# Reshaping a minibinder against a flagellar protein

Our starting design was a helical minibinder of 63 residues, which laid its third helix across the strands and loops of a flagellar protein from the Terrabacteria group.

The starting binder: SSVEEFLDIALKILEEKYGSKDLSNDERDKLVDETIEKGNFEDEVVDTGTFELYKIIDRLKNS

The target, possibly a single domain of that protein: MSEVRHIQHVTPSQGTTAPQRAAQGSGQAFQAALQQARCRVKFSAHAQARLQSRHIELDAEALRRVENAVDRAAEKGSRESLLLMDDVALIVSVRNRTVITAIDKESLKENVFTNIDSAVVL

A model of the two together, with the target as the first chain:
């Protein structure tokens, strides 16, 4: 019922007829990669927004590597971990198994993250 | 600093709406979103502030 009246919300004035498709497509691709990897590491809403705005694509293989790194950090008793990938750094709460944010590696030196107790190169 | 302002806002919301309990990932997401709505923060401030907020919440959980 509430969805029927929204044929009028789709306007062709901005090129394609699905103005939010790109954002939904990026979110769908990331969620599919999480499912394909069977990844039990969660990404905060903030981290997902950063992946999208920075155009960072994590495929299922990258997500498996992230999960393995989180598992190893947890075995060592780490609480907060920095995961270094090709051109991105992931800041992880190990206890919550959650990626808190994703930062471009060049931008990393402009941020100060204190009390990180492990760093893992992926 | 702006990170201090972010944390001041976030901790006030934490006390008013959640108390000193363990917050789920969904609740943490809502807390961060509410903090951003109450202020106007640079991306770097939100990155650092969210990291510090997670550490504070985890310490409350362990007390």
């Amino acid at each position: 019922m509430s969805e029927v009246r929204h044929i009028q919300h789709v306007t062709p004035s901005q090129g394609t007829t699905a103005p939010q498709r790109a954002a939904q497509g990026s979110g769908q691709a990331f969620q599919a990669a999480l499912q394909q990897a069977r990844c039990r590491v969660k990404f905060s809403a903030h981290a997902q927004a950063r992946l999208q705005s920075r155009h960072i694509e994590l495929d299922a293989e990258a997500l498996r590597r992230v999960e393995n790194a989180v598992d190893r950090a947890a075995e060592k008793g780490s609480r907060e971990s920095l995961l270094l990938m090709d051109d991105v750094a992931l800041i992880v709460s190990v206890r919550n198994r959650t990626v808190i944010t994703a930062i471009d590696k060049e931008s990393l030196k402009e941020n100060v993250f204190t009390n990180i107790d492990s760093a893992v190169v992926l | 600093s702006s990170v201090e302002e972010f944390l001041d806002i976030a901790l006030k919301i934490l006390e008013e709406k959640y108390g000193s309990k363990d917050l789920s990932n969904d609740e943490r997401d809502k807390l961060v979103d509410e903090t951003i709505e109450k202020g106007n923060f640079e991306d770097e401030v939100v990155d650092t502030g969210t990291f510090e907020l997670y550490k504070i919440i985890d310490r409350l959980k362990n007390s």

Every structure and binding outcome here was computed, and none was measured.

Near the beginning of helix 3, the binder's Asp43 and Asp47 formed salt bridges with target Arg50. Further along, its Phe51 and Tyr54 met a largely hydrophobic surface that included target Ile91, Ile100 and Phe113. From helix 2, binder Asn25 hydrogen-bonded to target Thr98, and binder Asp29 to the backbone of target Ala45.

In each round, a script made replacements in the best binder so far, which we'll call the current lead.

## Round 1: D47N/K55S

With D47N/K55S, predicted binding fell far below that of the starting design. Binder Asp47 had paired with target Arg50 and hydrogen-bonded to target His46 and Thr101, while binder Lys55 had bonded to target Thr114. The variant could not be placed reliably. Losing aspartate's charge or lysine's reach may have been responsible.

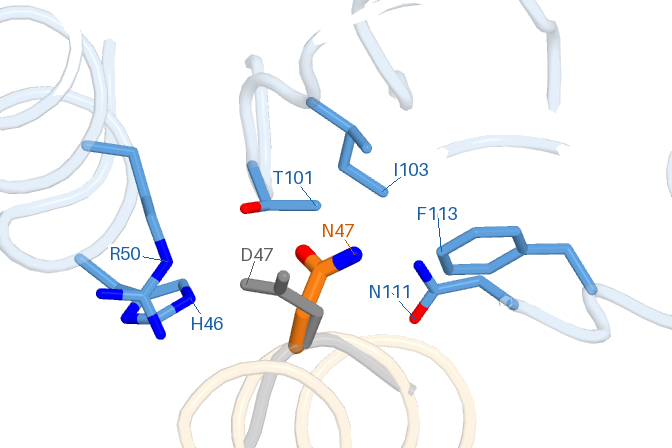
D47N is laid onto the earlier pose, with the old side chain gray, the new one orange, and target residues including His46, Arg50 and Thr101 blue. Throughout, dashed lines are the polar contacts of just the one model drawn; some don't hold up in repeat predictions, and the text doesn't count them.

## Round 2: E44F/F51Y

Evaluating E44F/F51Y gave much poorer predicted binding. Binder Glu44 had sat near the like charge of target Glu110, and binder Phe51 among target Glu80, Ile91, Phe113 and Ile116. No dependable pose emerged. Burying tyrosine's hydroxyl could have been costly, though we can't separate that from the change at position 44.

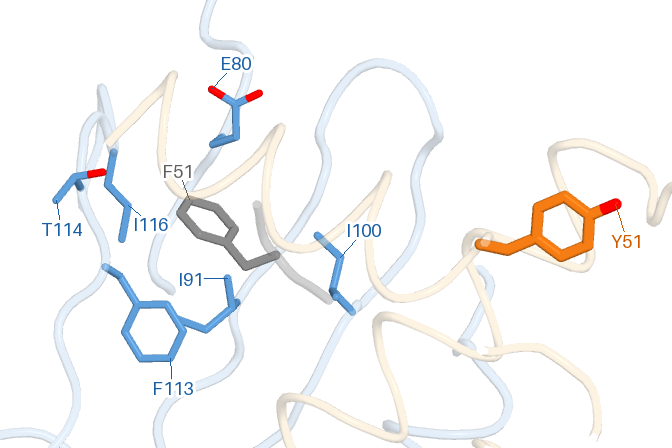
F51Y is overlaid on the earlier pose, among target Glu80, Ile91, Phe113 and Ile116.

## Round 3: R28E/E44L

R28E/E44L is worth a look, because it sharply impaired predicted binding. Binder Arg28, on helix 2, had only grazed target Asn96, and binder Glu44 had rested against target Asn111. The variant's placement was uncertain, and those modest contacts don't explain so large a loss.

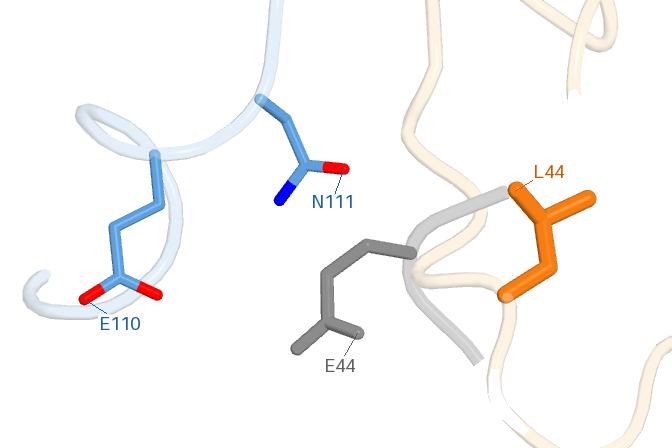
E44L is superimposed on the earlier pose, beside target Glu110 and Asn111.

## Round 4: D47L/Y54Q

For D47L/Y54Q, the prediction was a large step back from the current lead, with no trustworthy pose. Leucine could not supply binder Asp47's salt bridge or hydrogen bonds, and glutamine lacked the ring that binder Tyr54 had laid against target Ser93 and Ile100. Either loss might have mattered.

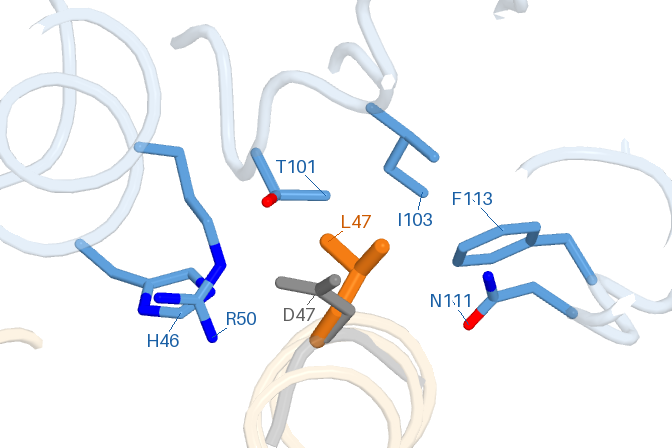
D47L is laid onto the earlier pose, near target His46, Arg50, Thr101 and Ile103.

## Round 5: N25D/Y54F

Assessing N25D/Y54F pointed to poorer predicted binding. Binder residue 25 traded its hydrogen bond to target Thr98 for a salt bridge with target Lys42. Binder residue 54, without its hydroxyl, still met target Ile100 but lost target Ser93. Apparently the new charge pair did not repay what was given up.

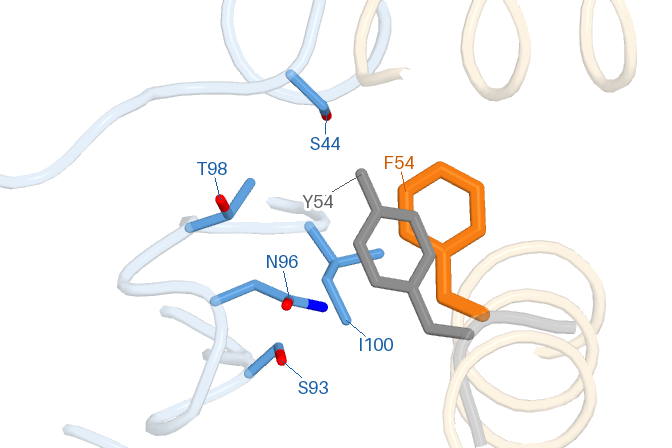
Y54F appears with target Ser93, Asn96, Thr98 and Ile100.

## Round 6: E52Q

E52Q deserves attention, because it weakened predicted binding. On helix 3, binder Glu52 had hydrogen-bonded to target Thr114, which glutamine only brushed. The side chains are similar in size, so the charged carboxylate was probably the better hydrogen-bond acceptor here.

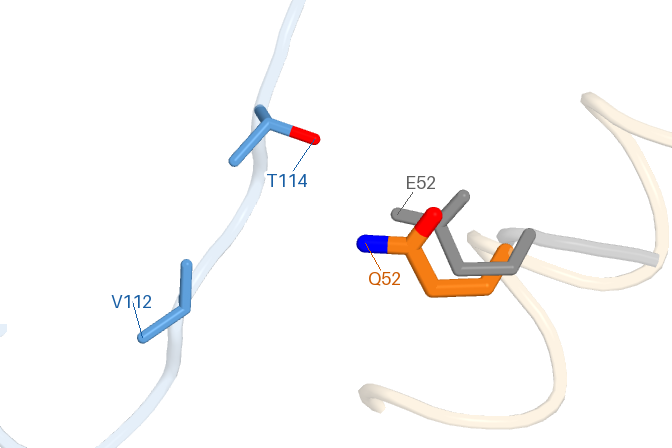
E52Q is shown beside target Val112 and Thr114.

## Round 7: F51L/K55T

F51L/K55T came out far behind the current lead in computed binding, and its position on the target was unresolved. Leucine offers less surface than phenylalanine to the patch around target Phe113, and threonine may have been too short to reach target Thr114 as lysine had. The starting design remained the current lead.

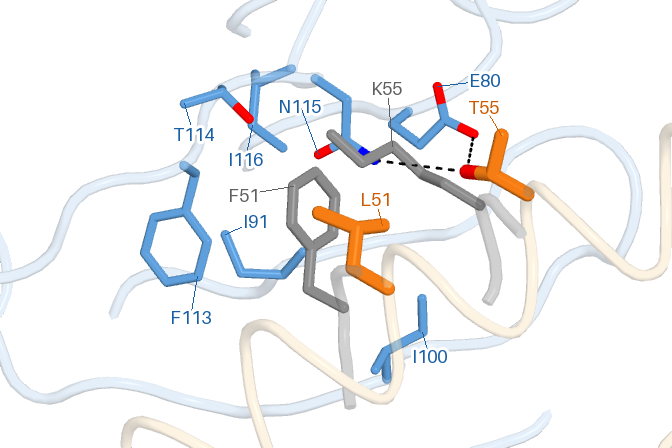
F51L/K55T is shown with target Glu80, Ile91, Phe113 and Thr114.

## Round 8: Y54W

The calculation for Y54W predicted better binding. The binder's tyrosine had touched target Ser93 and Ile100. Tryptophan kept the isoleucine contact and exchanged the serine for target Asn96 and Thr98, so its broader ring probably covered this surface more fully. This variant became the current lead.

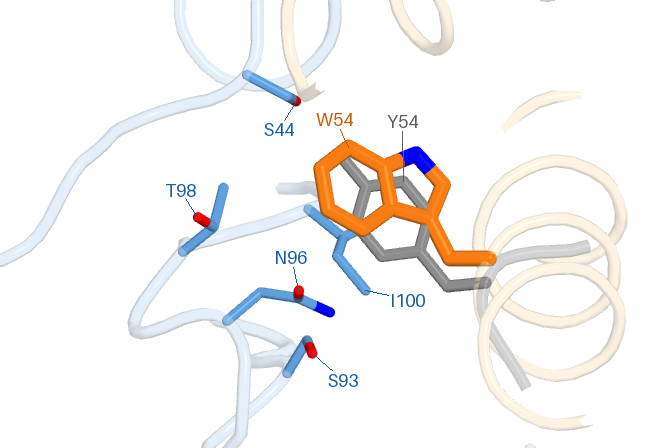
Y54W is shown against target Ser93, Asn96, Thr98 and Ile100.

## Round 9: F51M

F51M merits a look, because it greatly reduced predicted binding. Methionine still touched target Ile91, Phe113 and Ile116, but lost target Glu80 and Ile100. Hydrogen bonds also disappeared between the binder's Glu44 backbone and target Asn111, and between binder Lys55 and the side chain of target Thr114. Being hydrophobic was apparently insufficient: the rigid ring may have helped seat the whole helix.

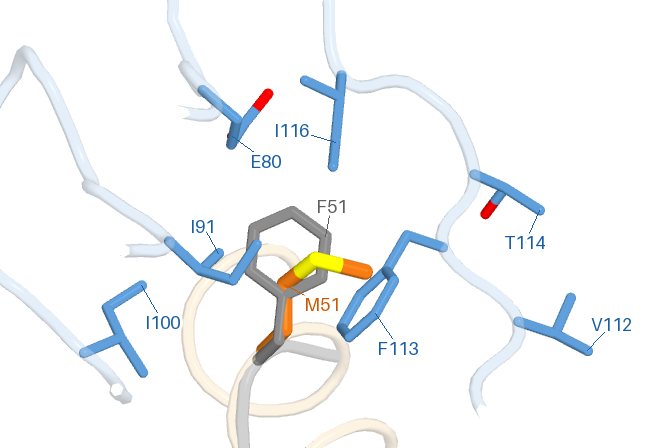
F51M appears among target Glu80, Ile91, Ile100, Phe113 and Ile116.

## Round 10: V46I/K61F

Against the current lead, V46I/K61F was a large predicted regression. On helix 3, binder Ile46 leaned on target His46 as valine had. Binder Phe61 removed a positive charge near target Arg95 but found no lasting partner. Nearby contacts shifted both ways, with binder Asp47 packing against target Arg50 instead of Thr101, but nothing clearly explained the size of the drop.

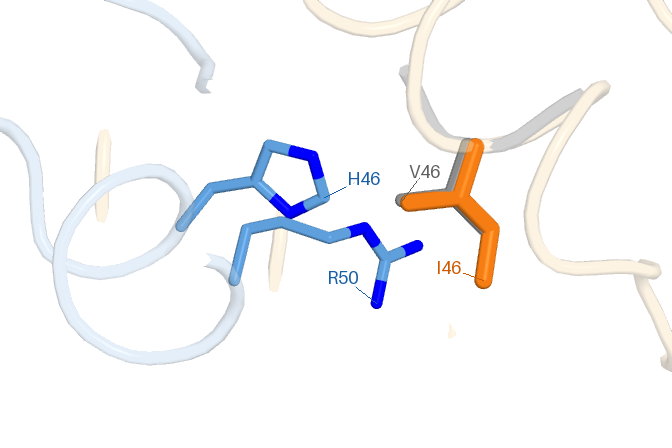
V46I is shown next to target His46 and Arg50.

## Round 11: D47L/N62F

The calculation for D47L/N62F predicted much weaker binding, without a reliable pose. In the current lead, binder Asp47 formed salt bridges with target Arg50 and Arg54, and binder Asn62, late in helix 3, hydrogen-bonded to target Arg95. Hydrophobic side chains could offer neither interaction, which plausibly contributed.

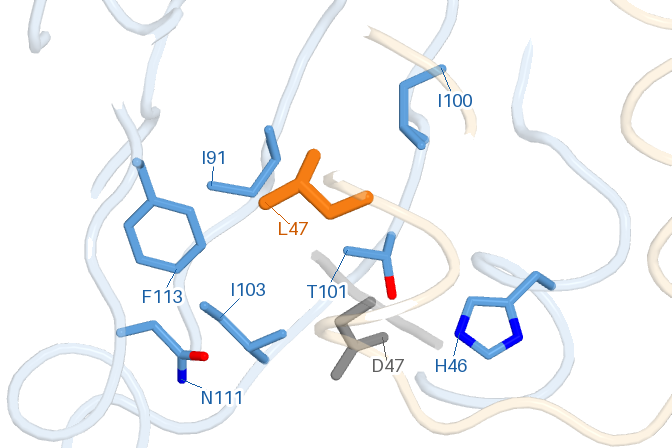
D47L appears with target His46, Thr101 and Ile103.

## Round 12: T48Q/K55R

T48Q/K55R is worth examining, because it improved predicted binding. On helix 3, the longer binder Gln48 kept a hydrogen bond to target Asn111 and also reached target Phe113. Binder Arg55 stayed against target Glu80, giving up lysine's bonds to target Thr114 for contact with target Asn115.

Elsewhere, binder Glu52 gained a hydrogen bond to target Asn115 and binder Asp58 to target Ser93, while binder Asp47 lost some packing. Neither replacement can take the credit alone, and both went into the current lead.

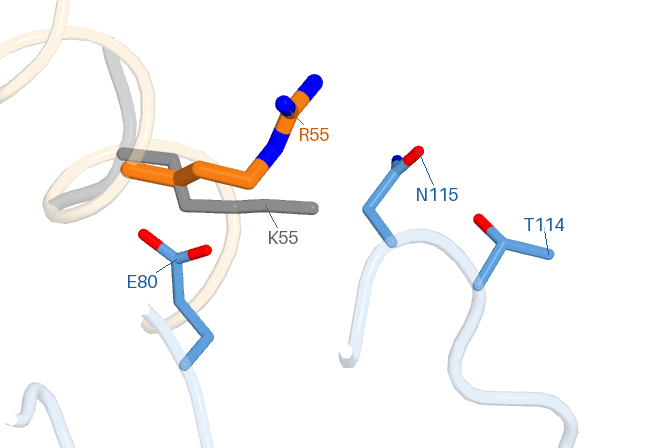
K55R is shown with target Glu80, Thr114 and Asn115.

## Round 13: F51H/D58Y

With F51H/D58Y, expected binding dropped far below the current lead, and the pose was uncertain. Histidine offered a smaller, more polar ring to the target's hydrophobic patch. Further along helix 3, bulky tyrosine replaced binder Asp58, which had hydrogen-bonded to target Ser93 and Asn96. Either change could have spoiled the fit.

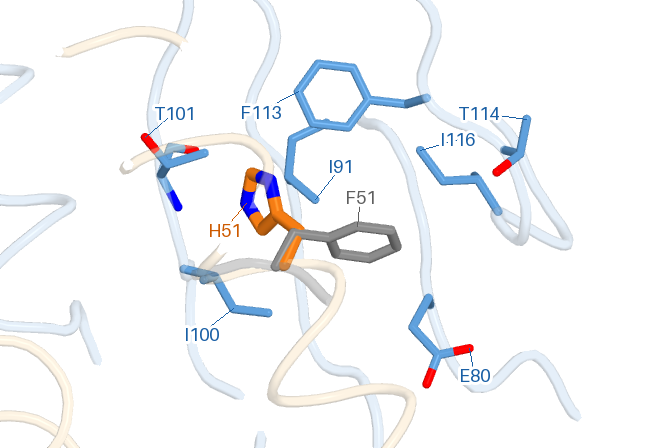
F51H is overlaid on the earlier pose, among target Ile91, Ile100, Phe113 and Ile116.

## Round 14: E44R

Assessing E44R indicated much poorer computed binding. You might expect a positive charge to suit nearby target Glu110, but the arginine only skimmed that residue and target Asn111. Binder Glu44 had itself hardly touched target Asn111, so the contacts leave this loss unexplained.

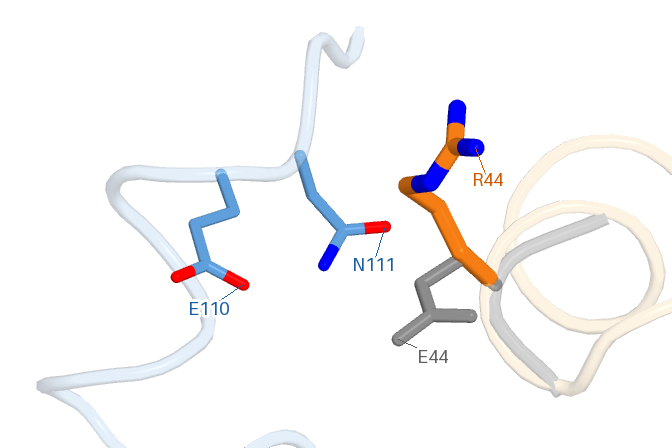
E44R appears beside target Glu110 and Asn111.

## Round 15: D22K/R55K

D22K/R55K deserves a look, because it left predicted binding about the same. Binder residue 22, in a loop, lost its salt bridge with target Arg95. The restored binder Lys55 bonded to the backbone of target Thr114, and binder Glu52 switched from target Asn115 to Thr114. The effects may have been small or may have cancelled, and the current lead was kept.

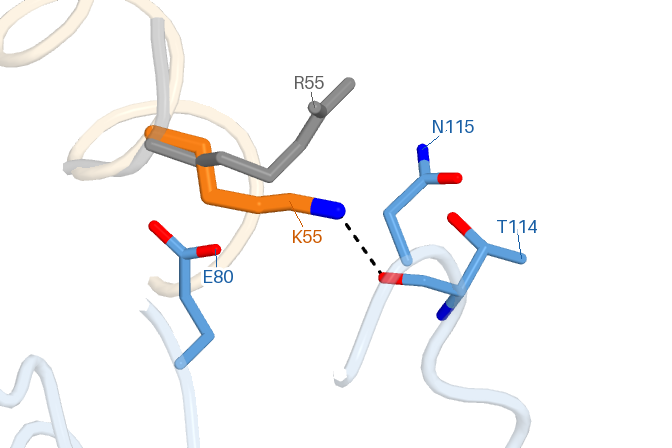
R55K is shown near target Glu80, Thr114 and Asn115.

## Round 16: F51N/D58F

For F51N/D58F, computed binding was a step back from the current lead. Neither new side chain held a steady contact with the target, and the binder adopted a different pose. Removing both Phe51's hydrophobic contacts and Asp58's hydrogen bonds probably left too little to hold the binder's earlier arrangement.

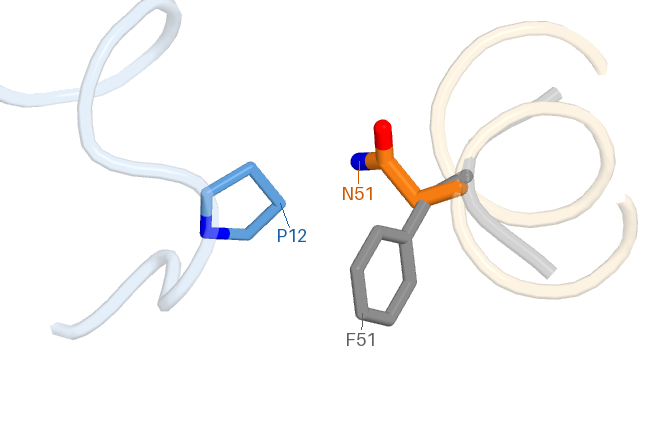
F51N is shown near target Pro12, with the old binder laid onto the new pose.

## Round 17: E15L/Q48E

The evaluation of E15L/Q48E predicted weaker binding. Binder Glu48 retained contacts with target Asn111 and Phe113, and added packing and a backbone hydrogen bond at target Val112. Binder residue 15, on helix 1, had no persistent target contact before or after. The added contacts don't account for the decline, which could have come from either replacement.

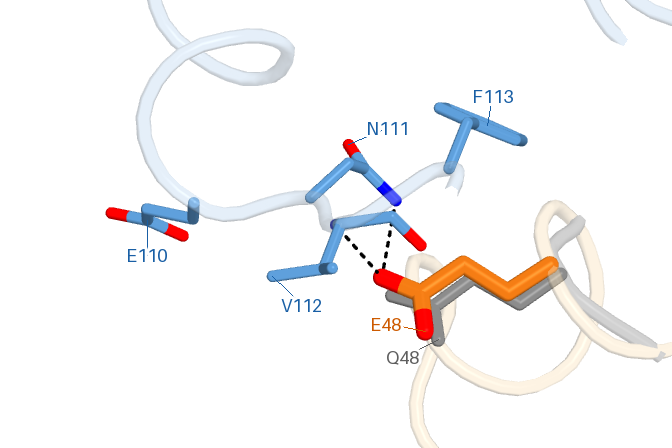
Q48E appears with target Glu110, Asn111, Val112 and Phe113.

## Round 18: V45T/V46A

V45T/V46A merits attention, because it strengthened predicted binding. Binder residue 45, on helix 3, had no steady target partner in either form. Binder Ala46 only grazed target His46 and Arg50, where valine had pressed against the histidine. Meanwhile, binder Glu44 settled against target Asn111, and binder Asp47 against target Thr101. Less bulk may have let the helix sit better, though neither replacement was tested alone. Both were carried forward.

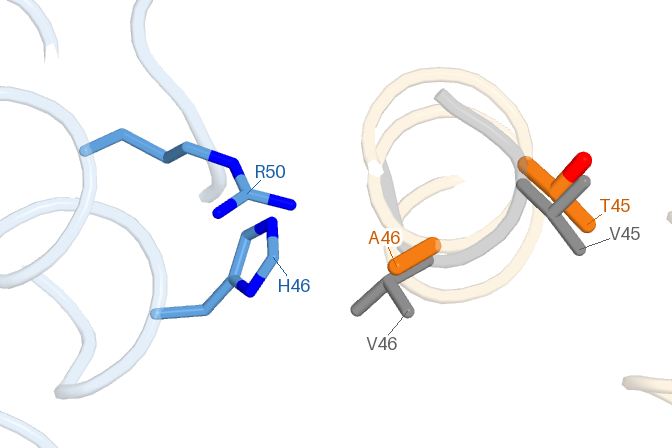
V45T/V46A is shown beside target His46 and Arg50.

## Round 19: K61R

K61R came out about level with the current lead in predicted binding. Binder Lys61 had been near the like charge of target Arg95, and the arginine only brushed target Asn96. Keeping the charge without gaining a firm contact presumably changed little, and the replacement was not retained.

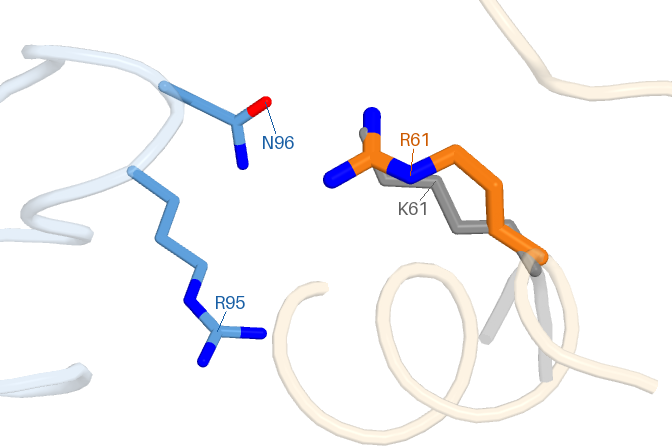
K61R appears near target Arg95 and Asn96.

## V45T/V46A/T48Q/Y54W/K55R together

The best design overall came from round 18. Its predicted binding was far better than that of the start, and its interface was modelled with confidence.

The final binder: SSVEEFLDIALKILEEKYGSKDLSNDERDKLVDETIEKGNFEDETADQGTFELWRIIDRLKNS

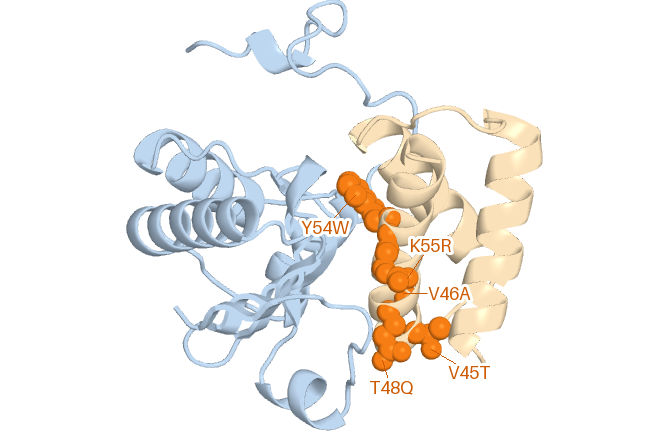
The whole final complex is shown with the target pale blue, the binder pale orange, and the V45T/V46A/T48Q/Y54W/K55R side chains as orange spheres.

So what does this target want? The predictions favored an interface carried by binder helix 3, with aromatic rings at its centre. Phenylalanine at position 51 suited target Ile91, Phe113 and Ile116, and tryptophan at 54 suited target Asn96, Thr98 and Ile100. Single replacements supported both preferences.

Around those rings, the predictions favored keeping the binder's acidic side chains: Asp47 facing target Arg50 and Arg54, Glu52 accepting a hydrogen bond from the target's Thr114–Asn115 loop, and Asp58 facing target Ser93 and Asn96. Of these, only Glu52 was tested alone. Binder Asn25, Asp29 and Asp43 kept their original polar contacts. Glutamine at 48 with arginine at 55, and threonine at 45 with a small alanine at 46, were favored as pairs, although lysine may serve as well at 55.

The predictions argued against replacing binder Phe51 or reversing the charge of binder Glu44. Less directly, because these came in paired replacements, they also argued against neutralizing binder position 47, shortening 55, enlarging 46, or putting an aromatic ring at 58.